# Designing a minibinder for a phasin domain-containing protein

The starting design is a 92-residue minibinder that rests its second and fourth helices against the helices of its target, a phasin domain-containing protein from Gammaproteobacteria. All structures and binding outcomes here are computed, not measured.

Target sequence: MTNPAFDFNAIIESSKKAFEPALKFNALAVQGFERVARQQYAFAGELLEIAIKQMQLPSQAKDVNDLTAKQIELTTQLVEKTTQRSQDMIKLATEQQAELTKWYDQAAADYAAAAKKAA

Starting binder: GLLEIFKGIFKKLKSLDLSDEDDKVKVPQYINLFFVAIAPYVIDGSSEEKKEVKKYNKKVKDQAKRLFKDNPSIYDAYKKMFDKVDKLFDKL

Predicted complex (target, then binder):
Amino acid sequence: MTNPAFDFNAIIESSKKAFEPALKFNALAVQGFERVARQQYAFAGELLEIAIKQMQLPSQAKDVNDLTAKQIELTTQLVEKTTQRSQDMIKLATEQQAELTKWYDQAAADYAAAAKKAA
Amino acid sequence: GLLEIFKGIFKKLKSLDLSDEDDKVKVPQYINLFFVAIAPYVIDGSSEEKKEVKKYNKKVKDQAKRLFKDNPSIYDAYKKMFDKVDKLFDKL
């Protein structure tokens, strides 16, 4: 009974070593997901803050002209945050693509080195 | 879904006129609502969703131009917003 437990752990560790390139690819994929998820949470918070501020505007404005000016300022902030987040998402996608390209180039080099060694 | 939301905001703005005192408050509110509604799709929309955003960005910009034809400084502020969003789609 204890032997299967020890053999099982050794099999798991050997399997991890044999699949190390696939595990590194998976780590890159998880990292990419985390970056996107963090951006989405930050943006959702920014939208909520804009919505709260918009609801507060009528009670803070002195007159219709002041209300209009405050609304325009708030909408300007929203558009600025939206466009910055769009650019940030493009940068994240580009960086992730570059990291995946590096992984692929390393995997190809490792394969070529292994093929030469076997020859 | 997505078309109905943008279309609804556009149709509401189309029905407004700044000669009505209540509309003076509503127009900025609906333009802000438009930018709230499009924001998730500008950031992370599909190609099809971004095409719809681009379409209605122009339609709502045209309404802002009509509504603020006698207030060019206000329209210029809104024009900058619509143009910033439109520039993001030049790379599609």

Binder helix 2 supplies most of the interface. Its Asn32 hydrogen-bonds to target Gln54 and Thr75, its Phe35 lies against target Thr75, Leu78 and Val79, and its Ala39 and Ile43 meet target Phe43. Helix 4 runs alongside, from target Ile72 to Ser86. Every mutation is made in the binder, starting from the best design so far, the incumbent.

1. Q: What happens with phenylalanine 35, alanine 39 and isoleucine 43 each to leucine, plus isoleucine 74 to valine? A: Predicted affinity falls sharply. The variant cannot be placed reliably on the target. All four positions stay hydrophobic, which suggests that shape matters too, though no single mutation can be blamed.

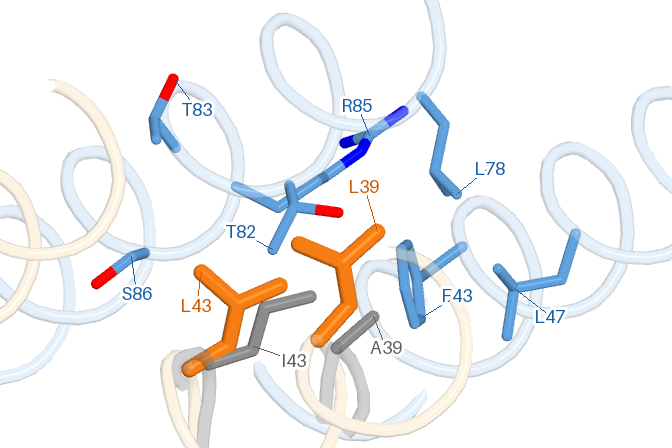
Isoleucine 43 and alanine 39 to leucine, overlaid on the earlier pose near target Phe43 and Thr82, with old side chains gray, new ones orange and target residues blue. Here and below, any dashes link polar atoms that lie close in one sampled model; a bond that most other predictions lack is treated as absent in the text.

2. Q: What about isoleucine 43 to valine? A: The variant is predicted to bind more tightly and becomes the incumbent. Valine, one carbon smaller, keeps target Phe43, Arg85 and Met89 but eases away from Thr82 and Ser86. Binder Ala39 now reaches target Leu47, so the reduced bulk may let the helix settle better.

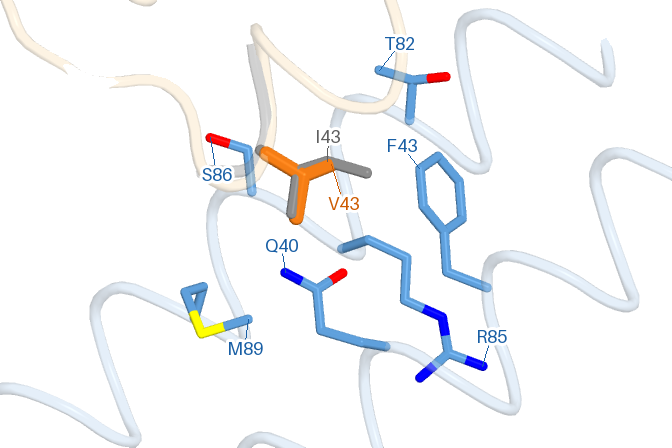
Isoleucine 43 to valine, beside target Phe43, Arg85 and Met89.

3. Q: How does valine 43 to methionine fare? A: Predicted affinity falls. Methionine adds a contact with target Gln40, but binder Asp44 stops packing there, as does binder Asn32 against target Gln54. The longer side chain may disturb the helix's fit.

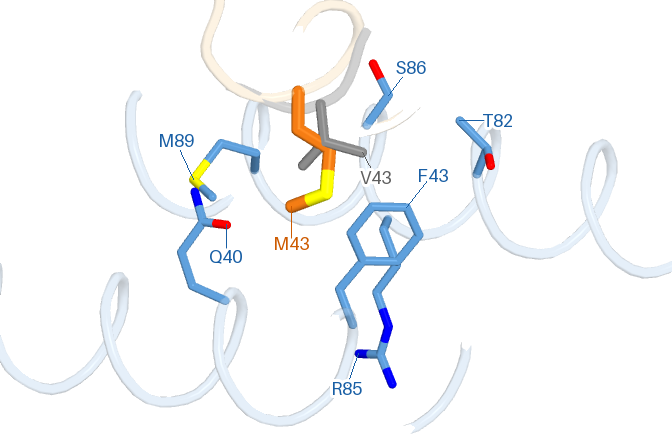
Valine 43 to methionine, near target Gln40, Phe43 and Met89.

4. Q: What follows from phenylalanine 35 to leucine, valine 36 to leucine, alanine 39 to valine and aspartate 44 to asparagine? A: The variant is predicted to bind far more weakly. The original residues cover target Leu78 and Phe43 and hydrogen-bond to target Gln40. With no dependable pose for their replacements, the cause stays unresolved.

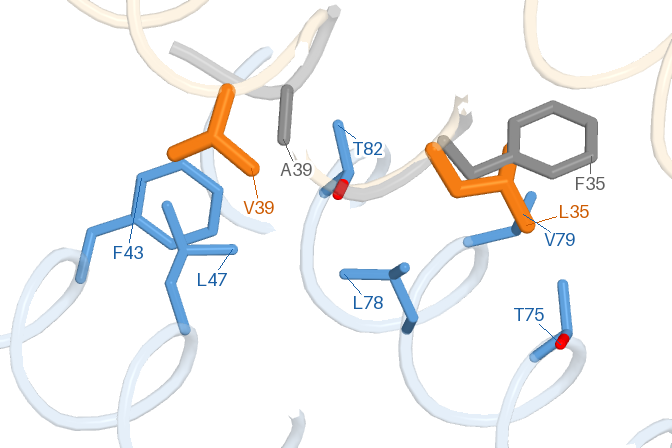
Phenylalanine 35 to leucine and alanine 39 to valine, overlaid on the earlier pose near target Phe43 and Leu78.

5. Q: And phenylalanine 35 to valine, alanine 39 to isoleucine, and valines 42 and 43 to threonine? A: Predicted affinity drops steeply, and the binder shifts. Its Val35 loses target Leu78 and Val79, its Thr43 keeps only target Phe43, and its Ile39 sits against target Leu47, Ala51 and Leu78. Redistributing bulk along the helix probably spoils the fit.

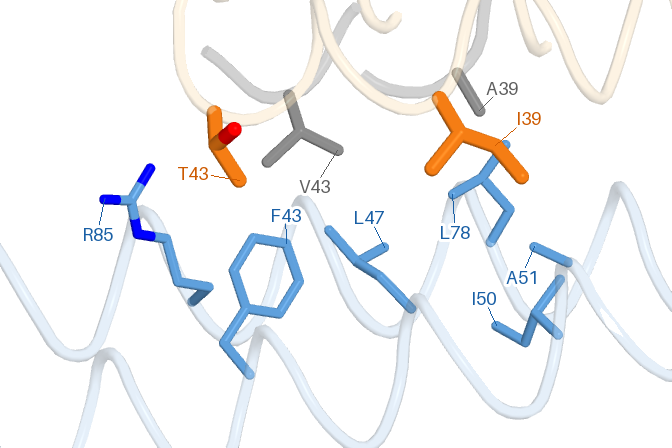
Valine 43 to threonine and alanine 39 to isoleucine near target Phe43 and Leu47, with the old binder overlaid on the new pose.

6. Q: What does glycine 1 to serine do? A: Predicted affinity is about the same, and the incumbent stays. Neither residue makes lasting contact with the target from this terminal loop.

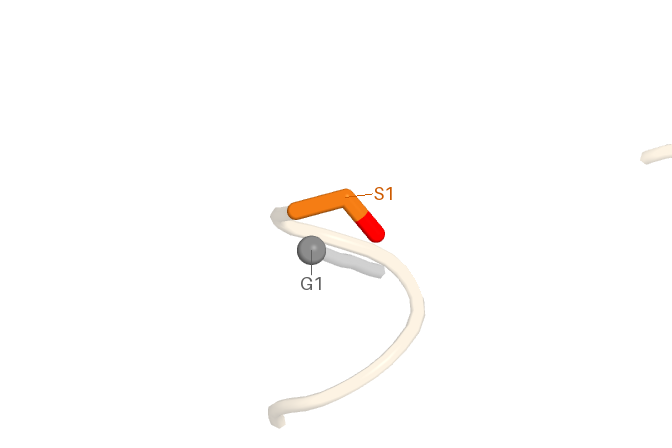
Glycine 1 to serine, with no target residue close enough to draw.

7. Q: How about glutamine 29 to asparagine? A: Predicted binding is much weaker. Binder Gln29 has a backbone hydrogen bond with target Gln54, whereas the variant has no trustworthy placement. That contact does not readily explain such a large effect from a slightly shorter side chain.

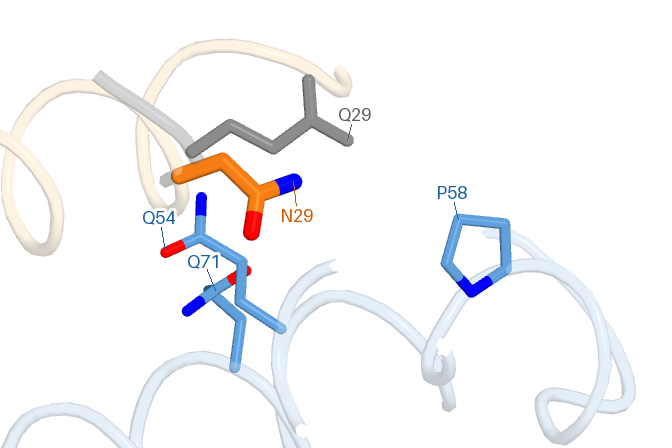
Glutamine 29 to asparagine, overlaid on the earlier pose near target Gln54 and Gln71.

8. Q: What comes of asparagine 32 to histidine, alanine 39 to leucine, proline 40 to valine and leucine 88 to glutamine? A: Predicted affinity falls a long way, and no convincing complex emerges. Losing binder Asn32's hydrogen bonds or crowding target Phe43 and Leu47 could contribute, but the effects cannot be separated.

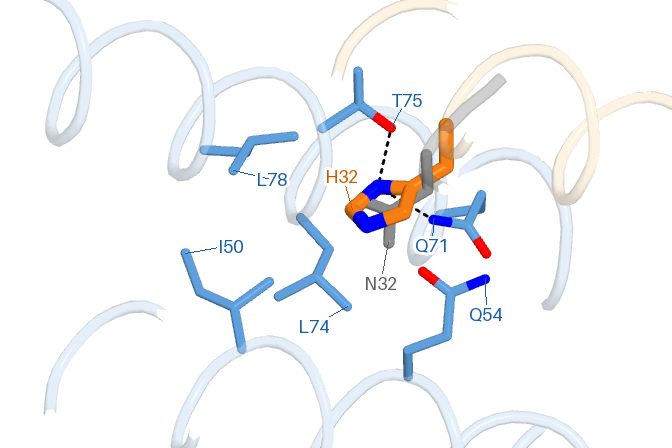
Asparagine 32 to histidine, near target Gln54, Gln71 and Thr75.

9. Q: What comes of asparagine 32 to phenylalanine, aspartate 44 to phenylalanine, methionine 81 to leucine and leucine 88 to isoleucine? A: Predicted affinity rises, and all four join Val43 in the incumbent. Binder Phe32 gives up hydrogen bonds to target Gln54, Gln71 and Thr75, yet still lies against them and adds Ile50, Leu74 and Leu78. Binder Phe44 trades a hydrogen bond to target Gln40 for broader packing across Gln39, Gln40, Phe43 and Met89. Binder positions 81 and 88 keep their partners. The rings plausibly help by burying hydrophobic surface, although neither is tested alone.

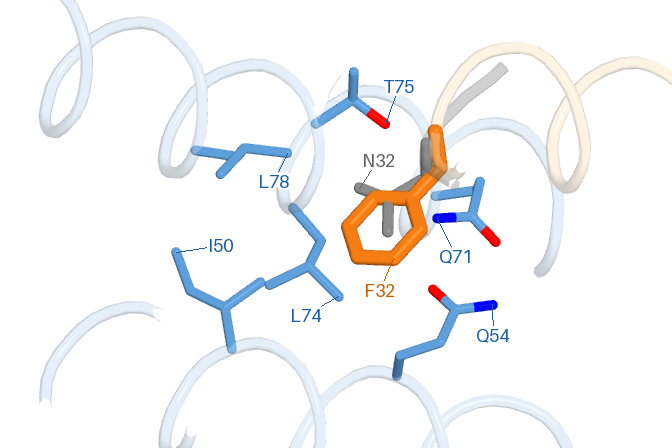
Asparagine 32 to phenylalanine, among target Ile50, Gln54, Leu74 and Leu78.

10. Q: How does valine 43 to methionine fare in this setting? A: The variant is predicted to bind more weakly. Methionine loses target Thr82, and neighboring binder Phe44 loses target Gln39 and Phe43. Again, extra length seems to interfere with the residue next door.

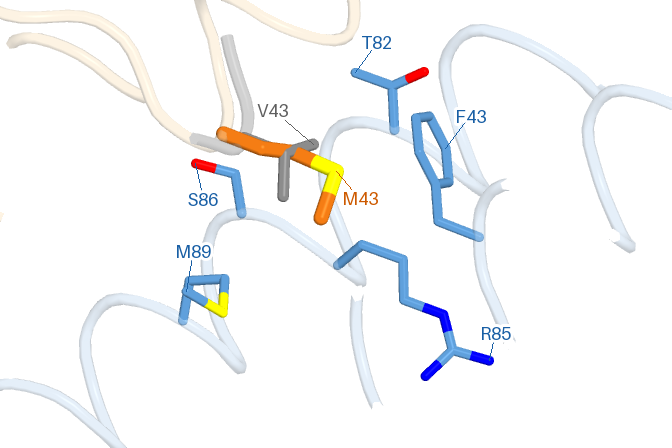
Valine 43 to methionine, beside target Phe43, Thr82 and Arg85.

11. Q: What about tyrosine 78 to phenylalanine? A: Predicted affinity holds roughly level, so tyrosine stays. Both rings rest on target Ile72, suggesting that the hydroxyl adds little.

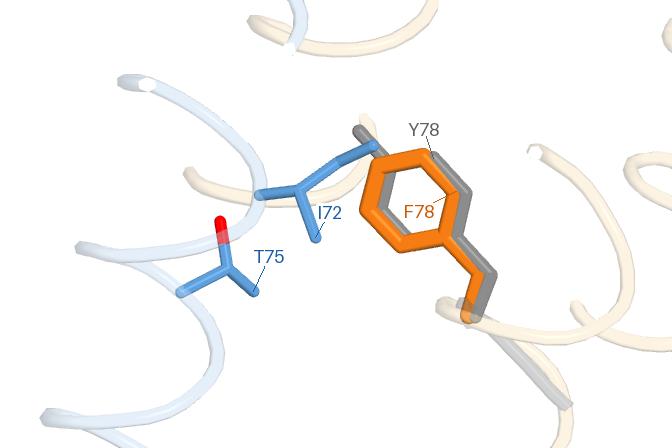
Tyrosine 78 to phenylalanine, near target Ile72 and Thr75.

12. Q: And alanine 77 to lysine? A: Predicted binding is essentially unchanged, and the mutation is not kept. Lysine leans on target Ile72, which alanine only grazes, but the added contact brings no evident benefit.

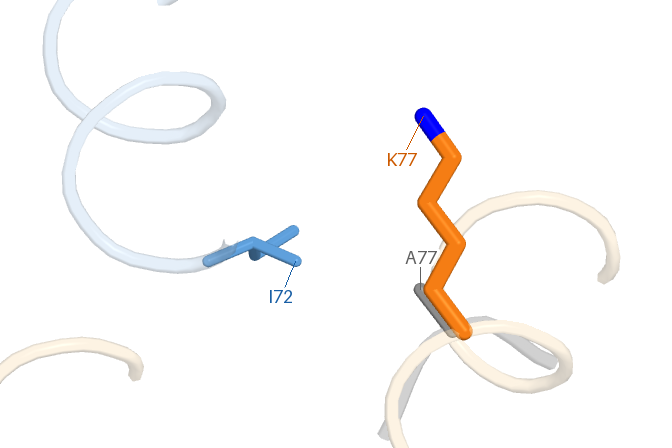
Alanine 77 to lysine, beside target Ile72.

13. Q: What happens with phenylalanine 35 to tryptophan, valine 42 to leucine, valine 43 to histidine and alanine 77 to methionine? A: Predicted affinity plunges. Every replacement is larger, so crowding along target Thr75 to Ser86 is plausible, but the pose is too uncertain to show it.

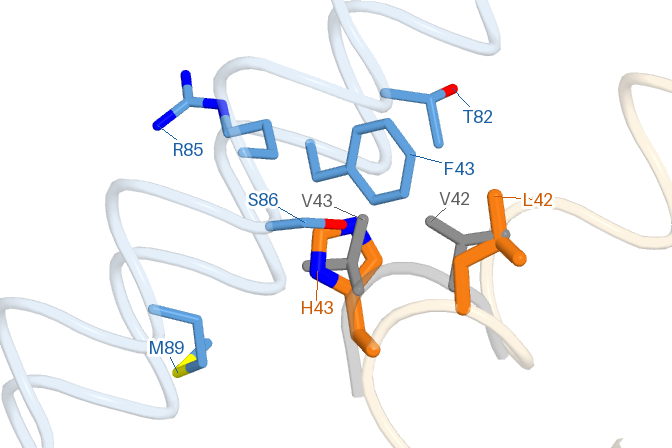
Valine 43 to histidine and valine 42 to leucine, near target Phe43, Thr82 and Ser86.

14. Q: What does tyrosine 78 to lysine do? A: The variant is predicted to bind more weakly. Lysine scarcely reaches target Ile72, and binder Val25 loses target Leu67. Since phenylalanine is tolerated here, the ring's broad nonpolar face is probably what counts.

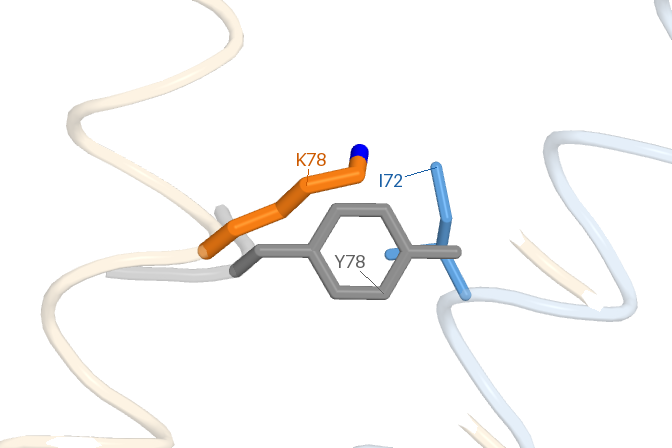
Tyrosine 78 to lysine, beside target Ile72.

15. Q: How about phenylalanine 32 to glycine, phenylalanine 35 to leucine, alanine 77 to tryptophan and leucine 81 to serine? A: Predicted affinity falls heavily. Binder Gly32 and Ser81 only brush the target, and binder Leu35 keeps just target Thr75. The new tryptophan meets target Ile72, apparently too little to offset the thinned central packing.

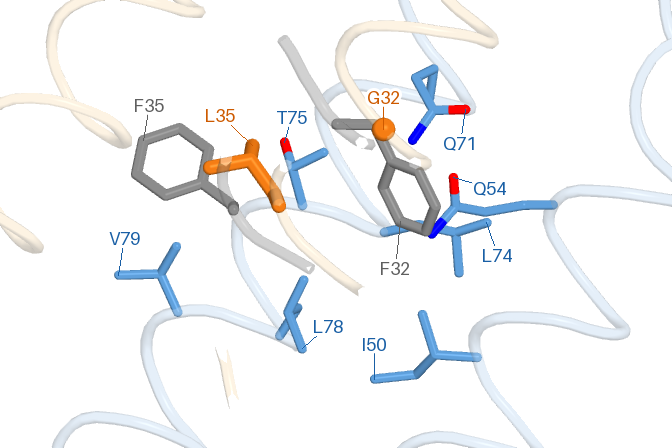
Phenylalanine 32 to glycine and phenylalanine 35 to leucine, near target Ile50, Thr75 and Leu78.

16. Q: What follows from lysine 24 to leucine, proline 28 to histidine, glutamine 29 to methionine and alanine 39 to glutamate? A: Predicted affinity falls. Binder His28 hydrogen-bonds to target Thr68, while binder Glu39 hydrogen-bonds to target Thr82 and forms a salt bridge with Arg85. However, binder Val25, Phe32 and Val36 lose target Val64, Gln71 and Leu78, respectively. The polar bonds may not repay the lost packing and the cost of shedding water.

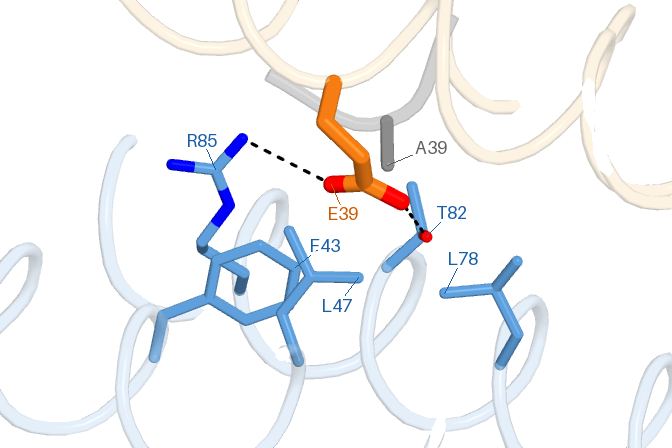
Alanine 39 to glutamate, near target Phe43, Thr82 and Arg85.

The best design overall is variant 9, predicted to bind far more tightly than the start, with a confidently modelled interface. It carries asparagine 32 to phenylalanine, isoleucine 43 to valine, aspartate 44 to phenylalanine, methionine 81 to leucine and leucine 88 to isoleucine.

Final binder: GLLEIFKGIFKKLKSLDLSDEDDKVKVPQYIFLFFVAIAPYVVFGSSEEKKEVKKYNKKVKDQAKRLFKDNPSIYDAYKKLFDKVDKIFDKL

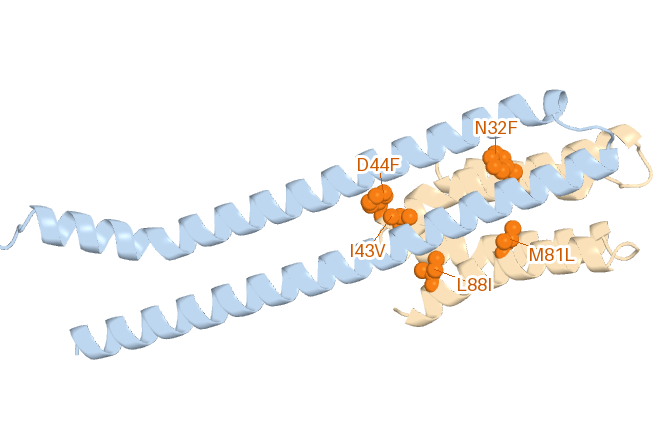
The final complex, with the target pale blue, the binder pale orange and side chains that differ from the start as orange spheres.

For this target, the predictions favor a hydrophobic face that mixes rings with compact side chains. On binder helix 2, that means Phe32 and Phe35 around target Thr75 and Leu78, with Ala39, Val43 and Phe44 around target Phe43. Only Val43's benefit is shown in isolation. On helix 4, they favor a ring at position 78 against target Ile72, with aliphatic residues at 81 and 88 continuing the packing.

The predictions argue against methionine at binder position 43, lysine at 78 and asparagine at 29. Every variant that replaces binder Phe35 or enlarges Ala39 also loses predicted affinity, though always alongside other mutations. New polar bonds appear to be a poor trade when they cost existing packing.